Biochemist: The target is a bacterial acylphosphatase: MPEPTERLEAVVTGRVQGVGFRRYVARWARRLALAGWVRNEPDGSVRLVAEGDRAALDRLTRLLWGGPPTADVEAVQGDRGPTEGEGGFRIDR

The starting nanobody, numbered sequentially, is: QVQLVESGGGLVQAGGSLRLSCAASGSISNIKFLGWYRQAPGKQRELVAAIVRSGKLLYADSVKGRFTLSRDNAKNTVYLQMNSLKPEDTAVYYCNVDSDDPYWGQGTQVTVSS

Predicted structure:
Amino acid sequence: MPEPTERLEAVVTGRVQGVGFRRYVARWARRLALAGWVRNEPDGSVRLVAEGDRAALDRLTRLLWGGPPTADVEAVQGDRGPTEGEGGFRIDR
Amino acid sequence: QVQLVESGGGLVQAGGSLRLSCAASGSISNIKFLGWYRQAPGKQRELVAAIVRSGKLLYADSVKGRFTLSRDNAKNTVYLQMNSLKPEDTAVYYCNVDSDDPYWGQGTQVTVSS
């Protein structure tokens, strides 16, 4: 049986817009075979959804705390739940 | 290639202290996340403490005030000082470094008796 898959919904706060954060997330999510999306929010945060195996989601969460060199991540808030059928990984504006 | 080796685990009575060490066999560049996880029997592995790229320290709520994470870059070593230990801290503790690739240690057993 394949490994169970989960959905991560996360919000990243700090100096995270205008610093290449969404490209960073998409690059790692694709490398980790995760499906979903990432977008900038009007309040200055970055929101993302990722679906895939638990180990990959755990690693993505660690990578979110790292961020690209120009970012300053203050917080990562995430929730796990059942998948909703995301395809591919994209940047949503 | 680079290996992480944990040490410092063992058996201790509740209220006691242990200091875990995690030494790297070589340099790891672009460290994004560095810290400790633990896994008790029948439970999922959980984050205990970490240093992120910015230098910010993260602690699980269950260990705040009791555990202290520190790092000695000159020795490629990270430490977890565990004070006021409780039986619920019993677990295998794993060192983790995440960079371009993830690195995990083999684990060290911590057992806290009442």
């Amino acid at each position: 049986m394949p490994e169970p898959t989960e959905r991560l919904e996360a919000v990243v706060t700090g100096r995270v817009q205008g610093v290449g954060f969404r490209r960073y997330v998409a690059r790692w999510a694709r490398r980790l075979a995760l499906a979903g999306w990432v977008r900038n929010e009007p309040d200055g945060s970055v929101r993302l959804v990722a679906e895939g195996d638990r180990a990959a989601l755990d690693r993505l969460t660690r990578l979110l705390w790292g961020g690209p060199p120009t970012a300053d991540v203050e917080a990562v808030q995430g929730d796990r739940g059942p998948t909703e059928g995301e395809g591919g990984f994209r940047i949503d504006r | 290639q680079v290996q992480l080796v944990e040490s410092g685990g063992g058996l201790v009575q509740a209220g006691g202290s242990l200091r875990l060490s995690c030494a790297a066999s070589g340099s790891i560049s672009n460290i994004k996340f560095l810290g400790w996880y633990r896994q008790a029997p029948g439970k999922q592995r959980e984050l205990v403490a970490a240093i992120v790229r910015s230098g910010k320290l993260l602690y699980a709520d269950s260990v705040k005030g009791r555990f202290t994470l520190s790092r000695d870059n000159a020795k490629n070593t990270v430490y977890l000082q565990m004070n006021s230990l409780k039986p619920e801290d019993t677990a295998v503790y794993y060192c983790n470094v995440d960079s371009d690739d993830p690195y995990w240690g083999q684990g060290t057993q911590v057992t806290v008796s009442s």

Structural biologist: Nothing here is measured; every structure and every effect on binding is a model's prediction.

Biochemist: The binder's Pro102, in CDR3, lies against the target's Arg59. Tell me whether P102M affects binding.

Structural biologist: It seems to: predicted binding improves, making this mutant the template, the design we build on. Met102 still touches Arg59. Elsewhere, the binder's Lys56 gains a hydrogen bond to the target's Glu74 backbone, and its Ser99 loses one to Arg59. Removing proline may let the backbone settle differently.

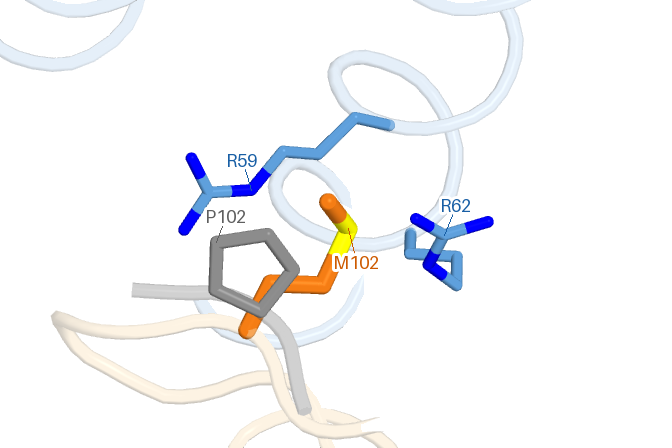
P102M beside target Arg59 and Arg62, with the old side chain gray, the new one orange and target residues blue. In every panel, a dashed line is a polar contact in that particular model; the text counts only contacts that most of the models share.

Biochemist: Val52, in CDR2, contacts the target's Trp65, while Asp98, in CDR3, forms salt bridges with its helical Arg59 and Arg62. Does V52I/D98E reduce binding?

Structural biologist: No, it increases predicted binding, and we keep both. Ile52 stays on Trp65, while Glu98 retains both bridges and now presses against both arginines. The binder's Lys56 also pairs with target Glu74. Longer side chains may fill the interface better, though this mutant cannot separate their contributions.

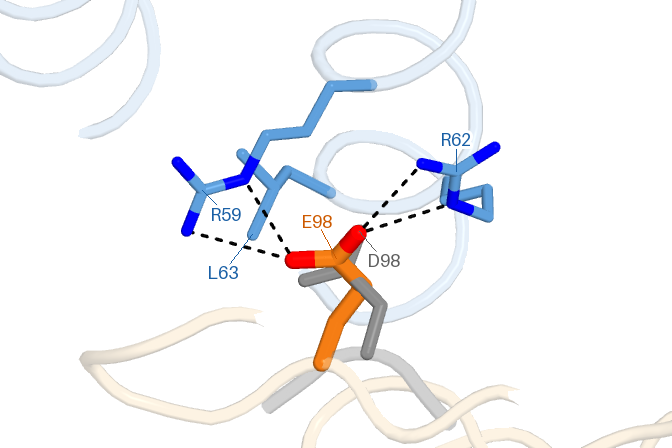
D98E with target Arg59, Arg62 and Leu63.

Biochemist: Arg53, in CDR2, hydrogen-bonds to the backbone of target Gly66 and Gly67 and rests on Pro68 and Pro69. The backbone of Asp100, in CDR3, bonds to target Arg31. Does R53L/D100Q leave binding unchanged?

Structural biologist: No, predicted binding goes down sharply, and no reliable complex emerges. Leucine cannot supply arginine's hydrogen bonds, and glutamine removes a negative charge near an arginine-rich surface. Either could be responsible.

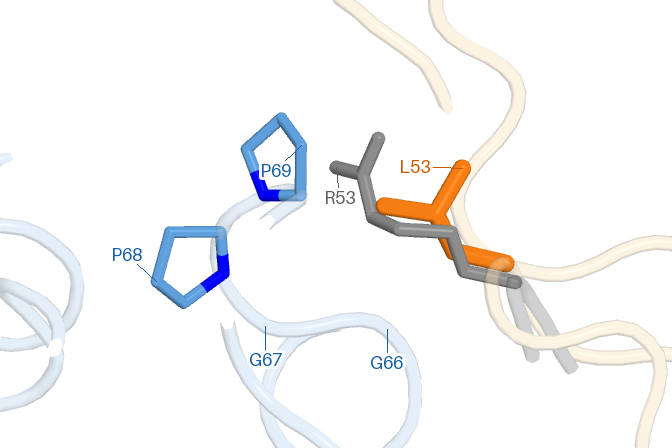
R53L with target Gly66, Gly67, Pro68 and Pro69.

Biochemist: Leu58, in CDR2, also sits on the target's Trp65. If L58K were the only difference from the template, would binding remain the same?

Structural biologist: No, it is expected to decrease greatly. Lys58 still touches Trp65 and bonds to the target's Glu74 backbone, but Lys56 loses its bond there. The binder's Tyr37 and Arg53 also lose hydrogen bonds, to target Arg62 and Gly66 respectively. A charged side chain probably covers the tryptophan ring less well than leucine.

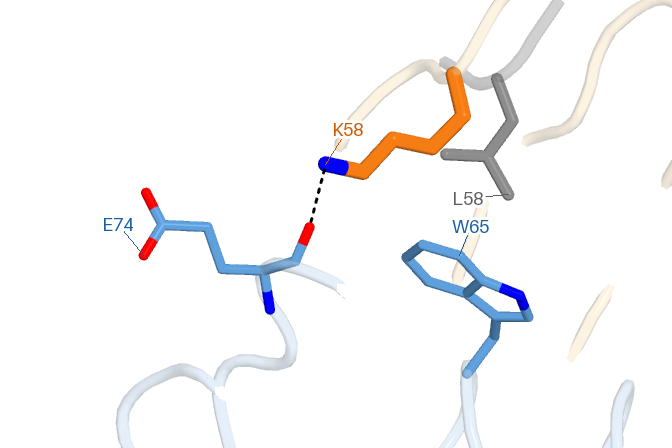
L58K with target Trp65 and Glu74.

Biochemist: Ile52 and Leu58 share the target's Trp65, Asp101 has been paired with its Arg31, and Met102 touches its Arg59. Predict the consequence of I52N/L58F/D101T/M102I for target engagement.

Structural biologist: Probably much weaker engagement. Asn52 and Phe58 both contact Trp65, and Asn52 adds hydrogen bonds to the backbone of target Trp65 and Val73. Thr101 and Ile102 only graze the target, and the Arg31 salt bridge is gone. The new bonds apparently don't compensate, but no single substitution can be blamed.

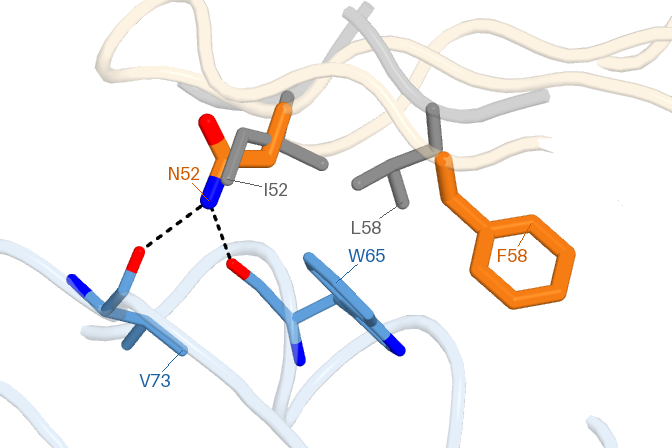
I52N/L58F with target Trp65 and Val73.

Biochemist: Take Met102 alone, against the target's Arg59. Tell me whether M102S affects binding.

Structural biologist: It doesn't appear to: predicted binding is about level, so the template stays. Ser102 still contacts Arg59, and the binder's Trp104 now touches target Arg62. Methionine's bulk seems unnecessary, which fits the idea that its earlier benefit came from replacing proline.

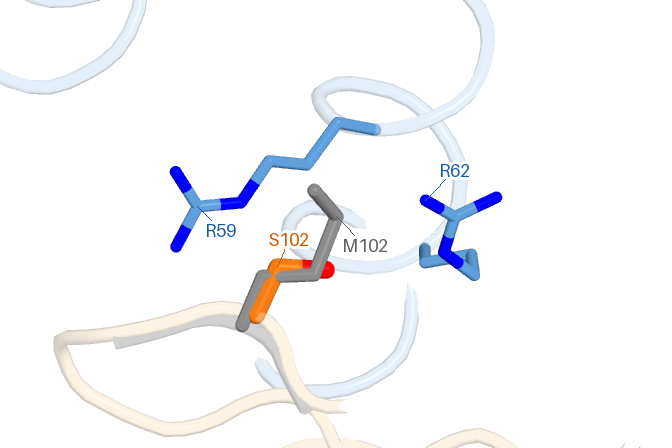
M102S with target Arg59 and Arg62.

Biochemist: Phe33, in CDR1, packs against the target's Arg62 and Trp65. Does F33Q reduce binding?

Structural biologist: Yes, it reduces predicted binding severely, leaving no trustworthy pose. An aromatic ring offers a broad, flat surface to both arginine and tryptophan, which a flexible, polar glutamine presumably cannot match.

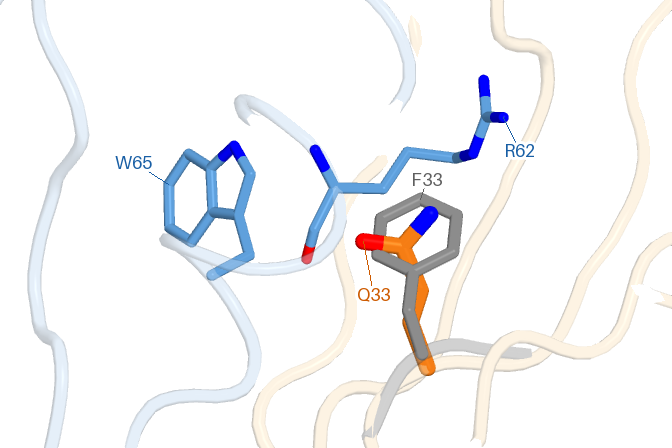
F33Q, laid onto the template's pose, with target Arg62 and Trp65.

Biochemist: Glu98 bridges the target's Arg59 and Arg62. Does E98M leave binding unchanged?

Structural biologist: No, computed binding goes down steeply, and the binder cannot be placed with confidence. Methionine is similar in length but uncharged, so packing alone seems insufficient between these two positive side chains.

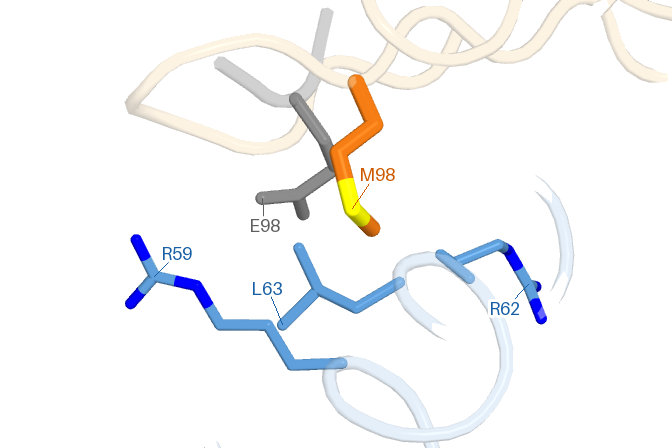
E98M with target Arg59, Arg62 and Leu63.

Biochemist: Ile52 and Leu58 cover the target's Trp65, Glu98 holds its arginine pair, and Met102 touches Arg59. If I52K/L58K/E98L/M102L were the only difference from the template, would binding remain the same?

Structural biologist: No, the prediction is a large decrease, without a dependable pose. This combines L58K with loss of the charge at 98, each already costly in a single mutant. It says little about Lys52 or Leu102 individually.

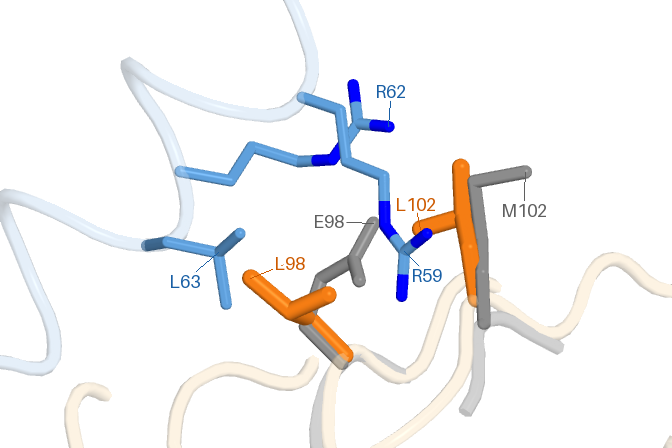
E98L/M102L, laid onto the template's pose, with target Arg59, Arg62 and Leu63.

Biochemist: In CDR1, Lys32 touches target Tyr24 and Trp28, and Phe33 touches Arg62 and Trp65. Lys56, in CDR2, pairs with target Glu74, and Met102 meets Arg59. Predict the consequence of K32Y/F33W/K56R/M102S for engagement.

Structural biologist: Probably stronger engagement, and this becomes the template. Tyr32 contacts target Tyr24, Trp28 and Leu63, while Trp33 keeps phenylalanine's partners. Arg56 forms salt bridges with both Asp72 and Glu74 and bonds to the Val73 backbone. Ser102 stays on Arg59. Broader rings and arginine's extra hydrogen-bond donors could each help. M102S was neutral alone, and the other three share any credit.

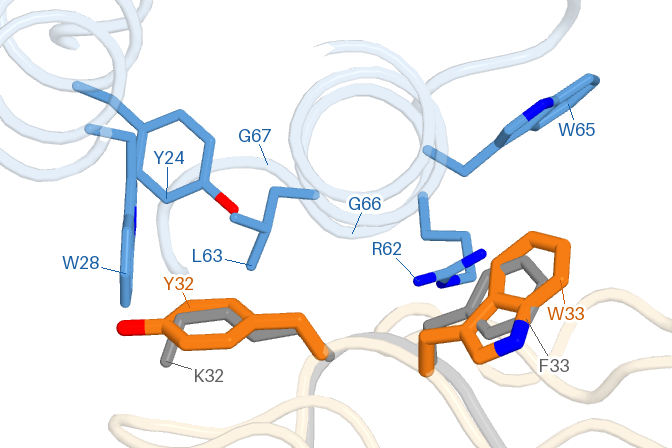
K32Y/F33W with target Tyr24, Trp28, Arg62, Leu63 and Trp65.

Biochemist: Trp33 lies against the target's Arg62 and Trp65, and Ile52 against Trp65. Tell me whether W33Y/I52V affects binding.

Structural biologist: It seems to: modelled binding weakens. Both replacements keep their partners, but the binder's framework Tyr37 loses its hydrogen bond to Arg62. Two smaller side chains may fit less snugly around Trp65.

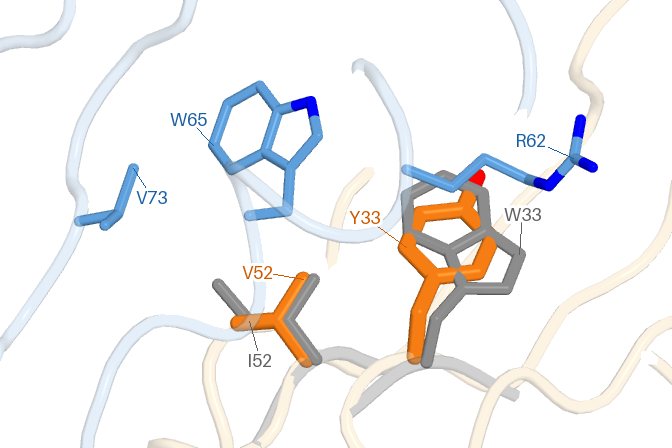
W33Y/I52V with target Arg62, Trp65 and Val73.

Biochemist: Leu58 shares the target's Trp65 with Trp33. Does W33Y/L58I reduce binding?

Structural biologist: Yes, it reduces predicted binding. Tyr33 and Ile58 keep the same partners, and CDR2 gains contacts with target Asp72 and Val73. However, Tyr37 again loses its bond to Arg62, and Glu98 stops packing against Arg59. W33Y is common to both mutants and so a suspect, though neither isolates it.

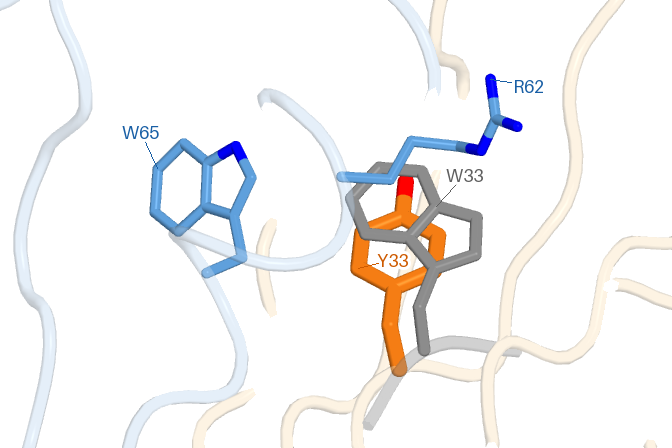
W33Y with target Arg62 and Trp65.

Biochemist: Glu98 both packs against and pairs with the target's Arg59 and Arg62. Does E98D leave binding unchanged?

Structural biologist: No, predicted binding goes down a long way. Asp98 keeps both salt bridges but packs only against Arg62, and Tyr37 loses contact with that arginine. With the methionine result, this suggests that charge and reach both matter, and that D98E contributed to the earlier gain.

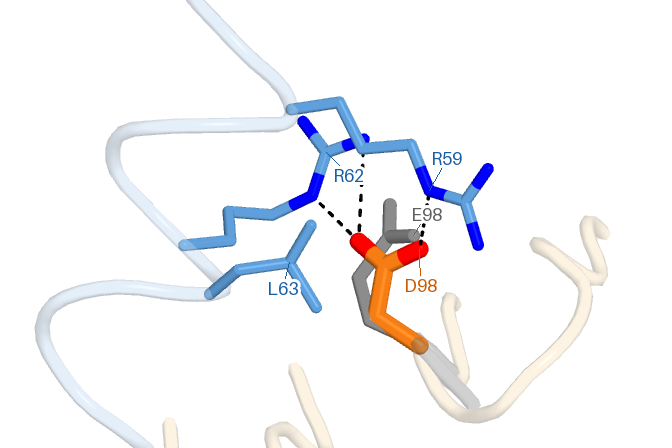
E98D with target Arg59, Arg62 and Leu63.

Biochemist: Trp33 spans the target's Arg62 and Trp65. If W33T were the only difference from the template, would binding remain the same?

Structural biologist: No, it is predicted to decrease. Thr33 reaches only Trp65, and the binder's Tyr37 and Asn96 lose their hydrogen bonds to Arg62, although CDR2 gains contacts with target Asp72 and Val73. The large ring may help position Arg62 for its other partners. The contacts don't explain why this costs less than glutamine did in the earlier template.

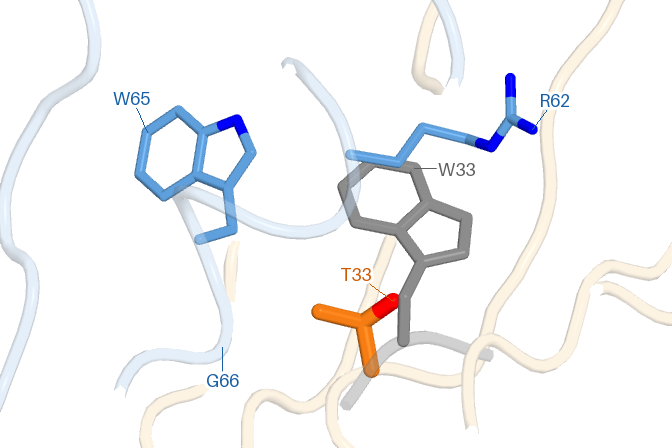
W33T with target Arg62, Trp65 and Gly66.

Biochemist: Tyr32 rests on target Tyr24, Trp28 and Leu63, Arg53 on the stretch from Gly66 to Pro69, and Glu98 on the arginine pair. Asp101 now just brushes Arg59. Predict the consequence of Y32S/R53S/E98S/D101E for engagement.

Structural biologist: Probably far weaker engagement, and in a different pose. Ser32 now meets target Arg30, Ser98 bonds to the backbone of target Gly88, and Ser53 and Glu101 find no lasting partner. Shortening three interface side chains together likely removes too much of what holds the original arrangement.

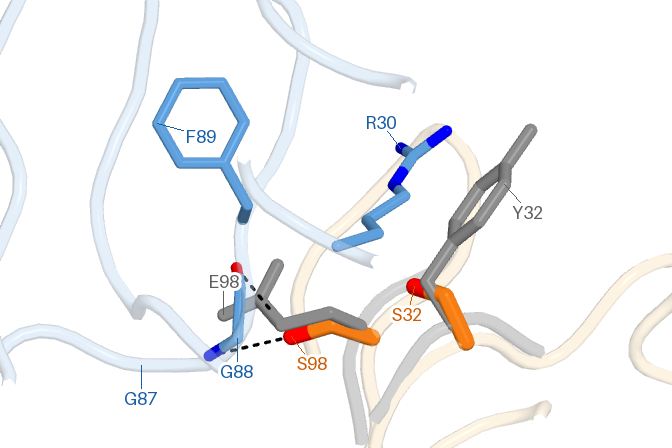
Y32S/E98S, with the old binder laid onto the new pose, beside target Arg30, Gly87, Gly88 and Phe89.

Biochemist: Arg53 lies along target Gly66, Pro68 and Pro69 and hydrogen-bonds to the Gly67 backbone. Tell me whether R53M affects binding.

Structural biologist: It seems to: predicted binding weakens. Met53 keeps contact with Gly66 and Pro69 but loses Pro68 and the hydrogen bond. A long nonpolar chain apparently does only part of arginine's job.

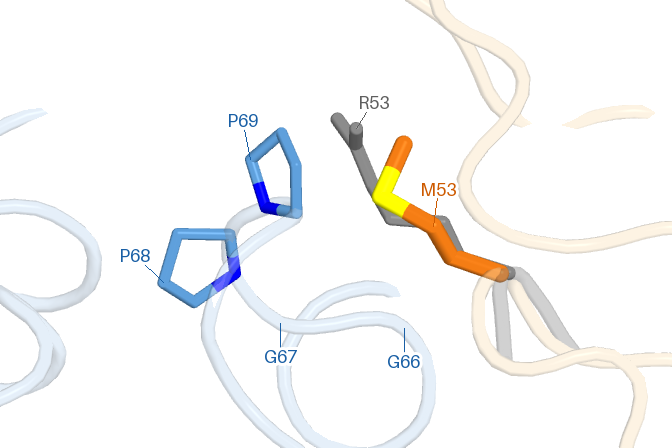
R53M with target Gly66, Gly67, Pro68 and Pro69.

Biochemist: Which design comes out best overall?

Structural biologist: The current template, carrying K32Y/F33W/V52I/K56R/D98E/P102S. It is predicted to bind far better than the starting nanobody, with a confidently modelled interface.

Its sequence is: QVQLVESGGGLVQAGGSLRLSCAASGSISNIYWLGWYRQAPGKQRELVAAIIRSGRLLYADSVKGRFTLSRDNAKNTVYLQMNSLKPEDTAVYYCNVESDDSYWGQGTQVTVSS

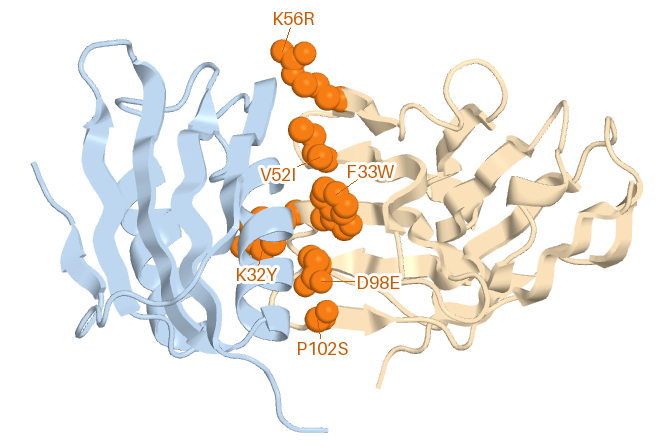
The final complex, with the target pale blue, the binder pale orange and side chains that differ from the start as orange spheres.

Biochemist: What does this target want from a binder?

Structural biologist: The predictions center on the target's Arg59, Arg62 and Trp65. They favor glutamate at binder position 98, charged and long enough to engage both arginines, supported by Tyr37 and Asn96 bonding to Arg62. They favor a large aromatic at 33, with tryptophan in the best design, and hydrophobic Ile52 and Leu58 around Trp65.

Around that core, arginine at 53 suits the target's glycine and proline loop. Tyr32 against the target's aromatic patch and Arg56 against its Asp72 and Glu74 look suitable too, though their benefit is seen only in combination. Position 102 accepts serine or methionine about equally, and methionine is favored over proline.

The predictions argue against shortening or neutralizing Glu98, putting lysine at 58, losing the ring at 33, or giving up Arg53's hydrogen bonding. New contacts at the edge offer little reassurance when the network around Arg62 loosens.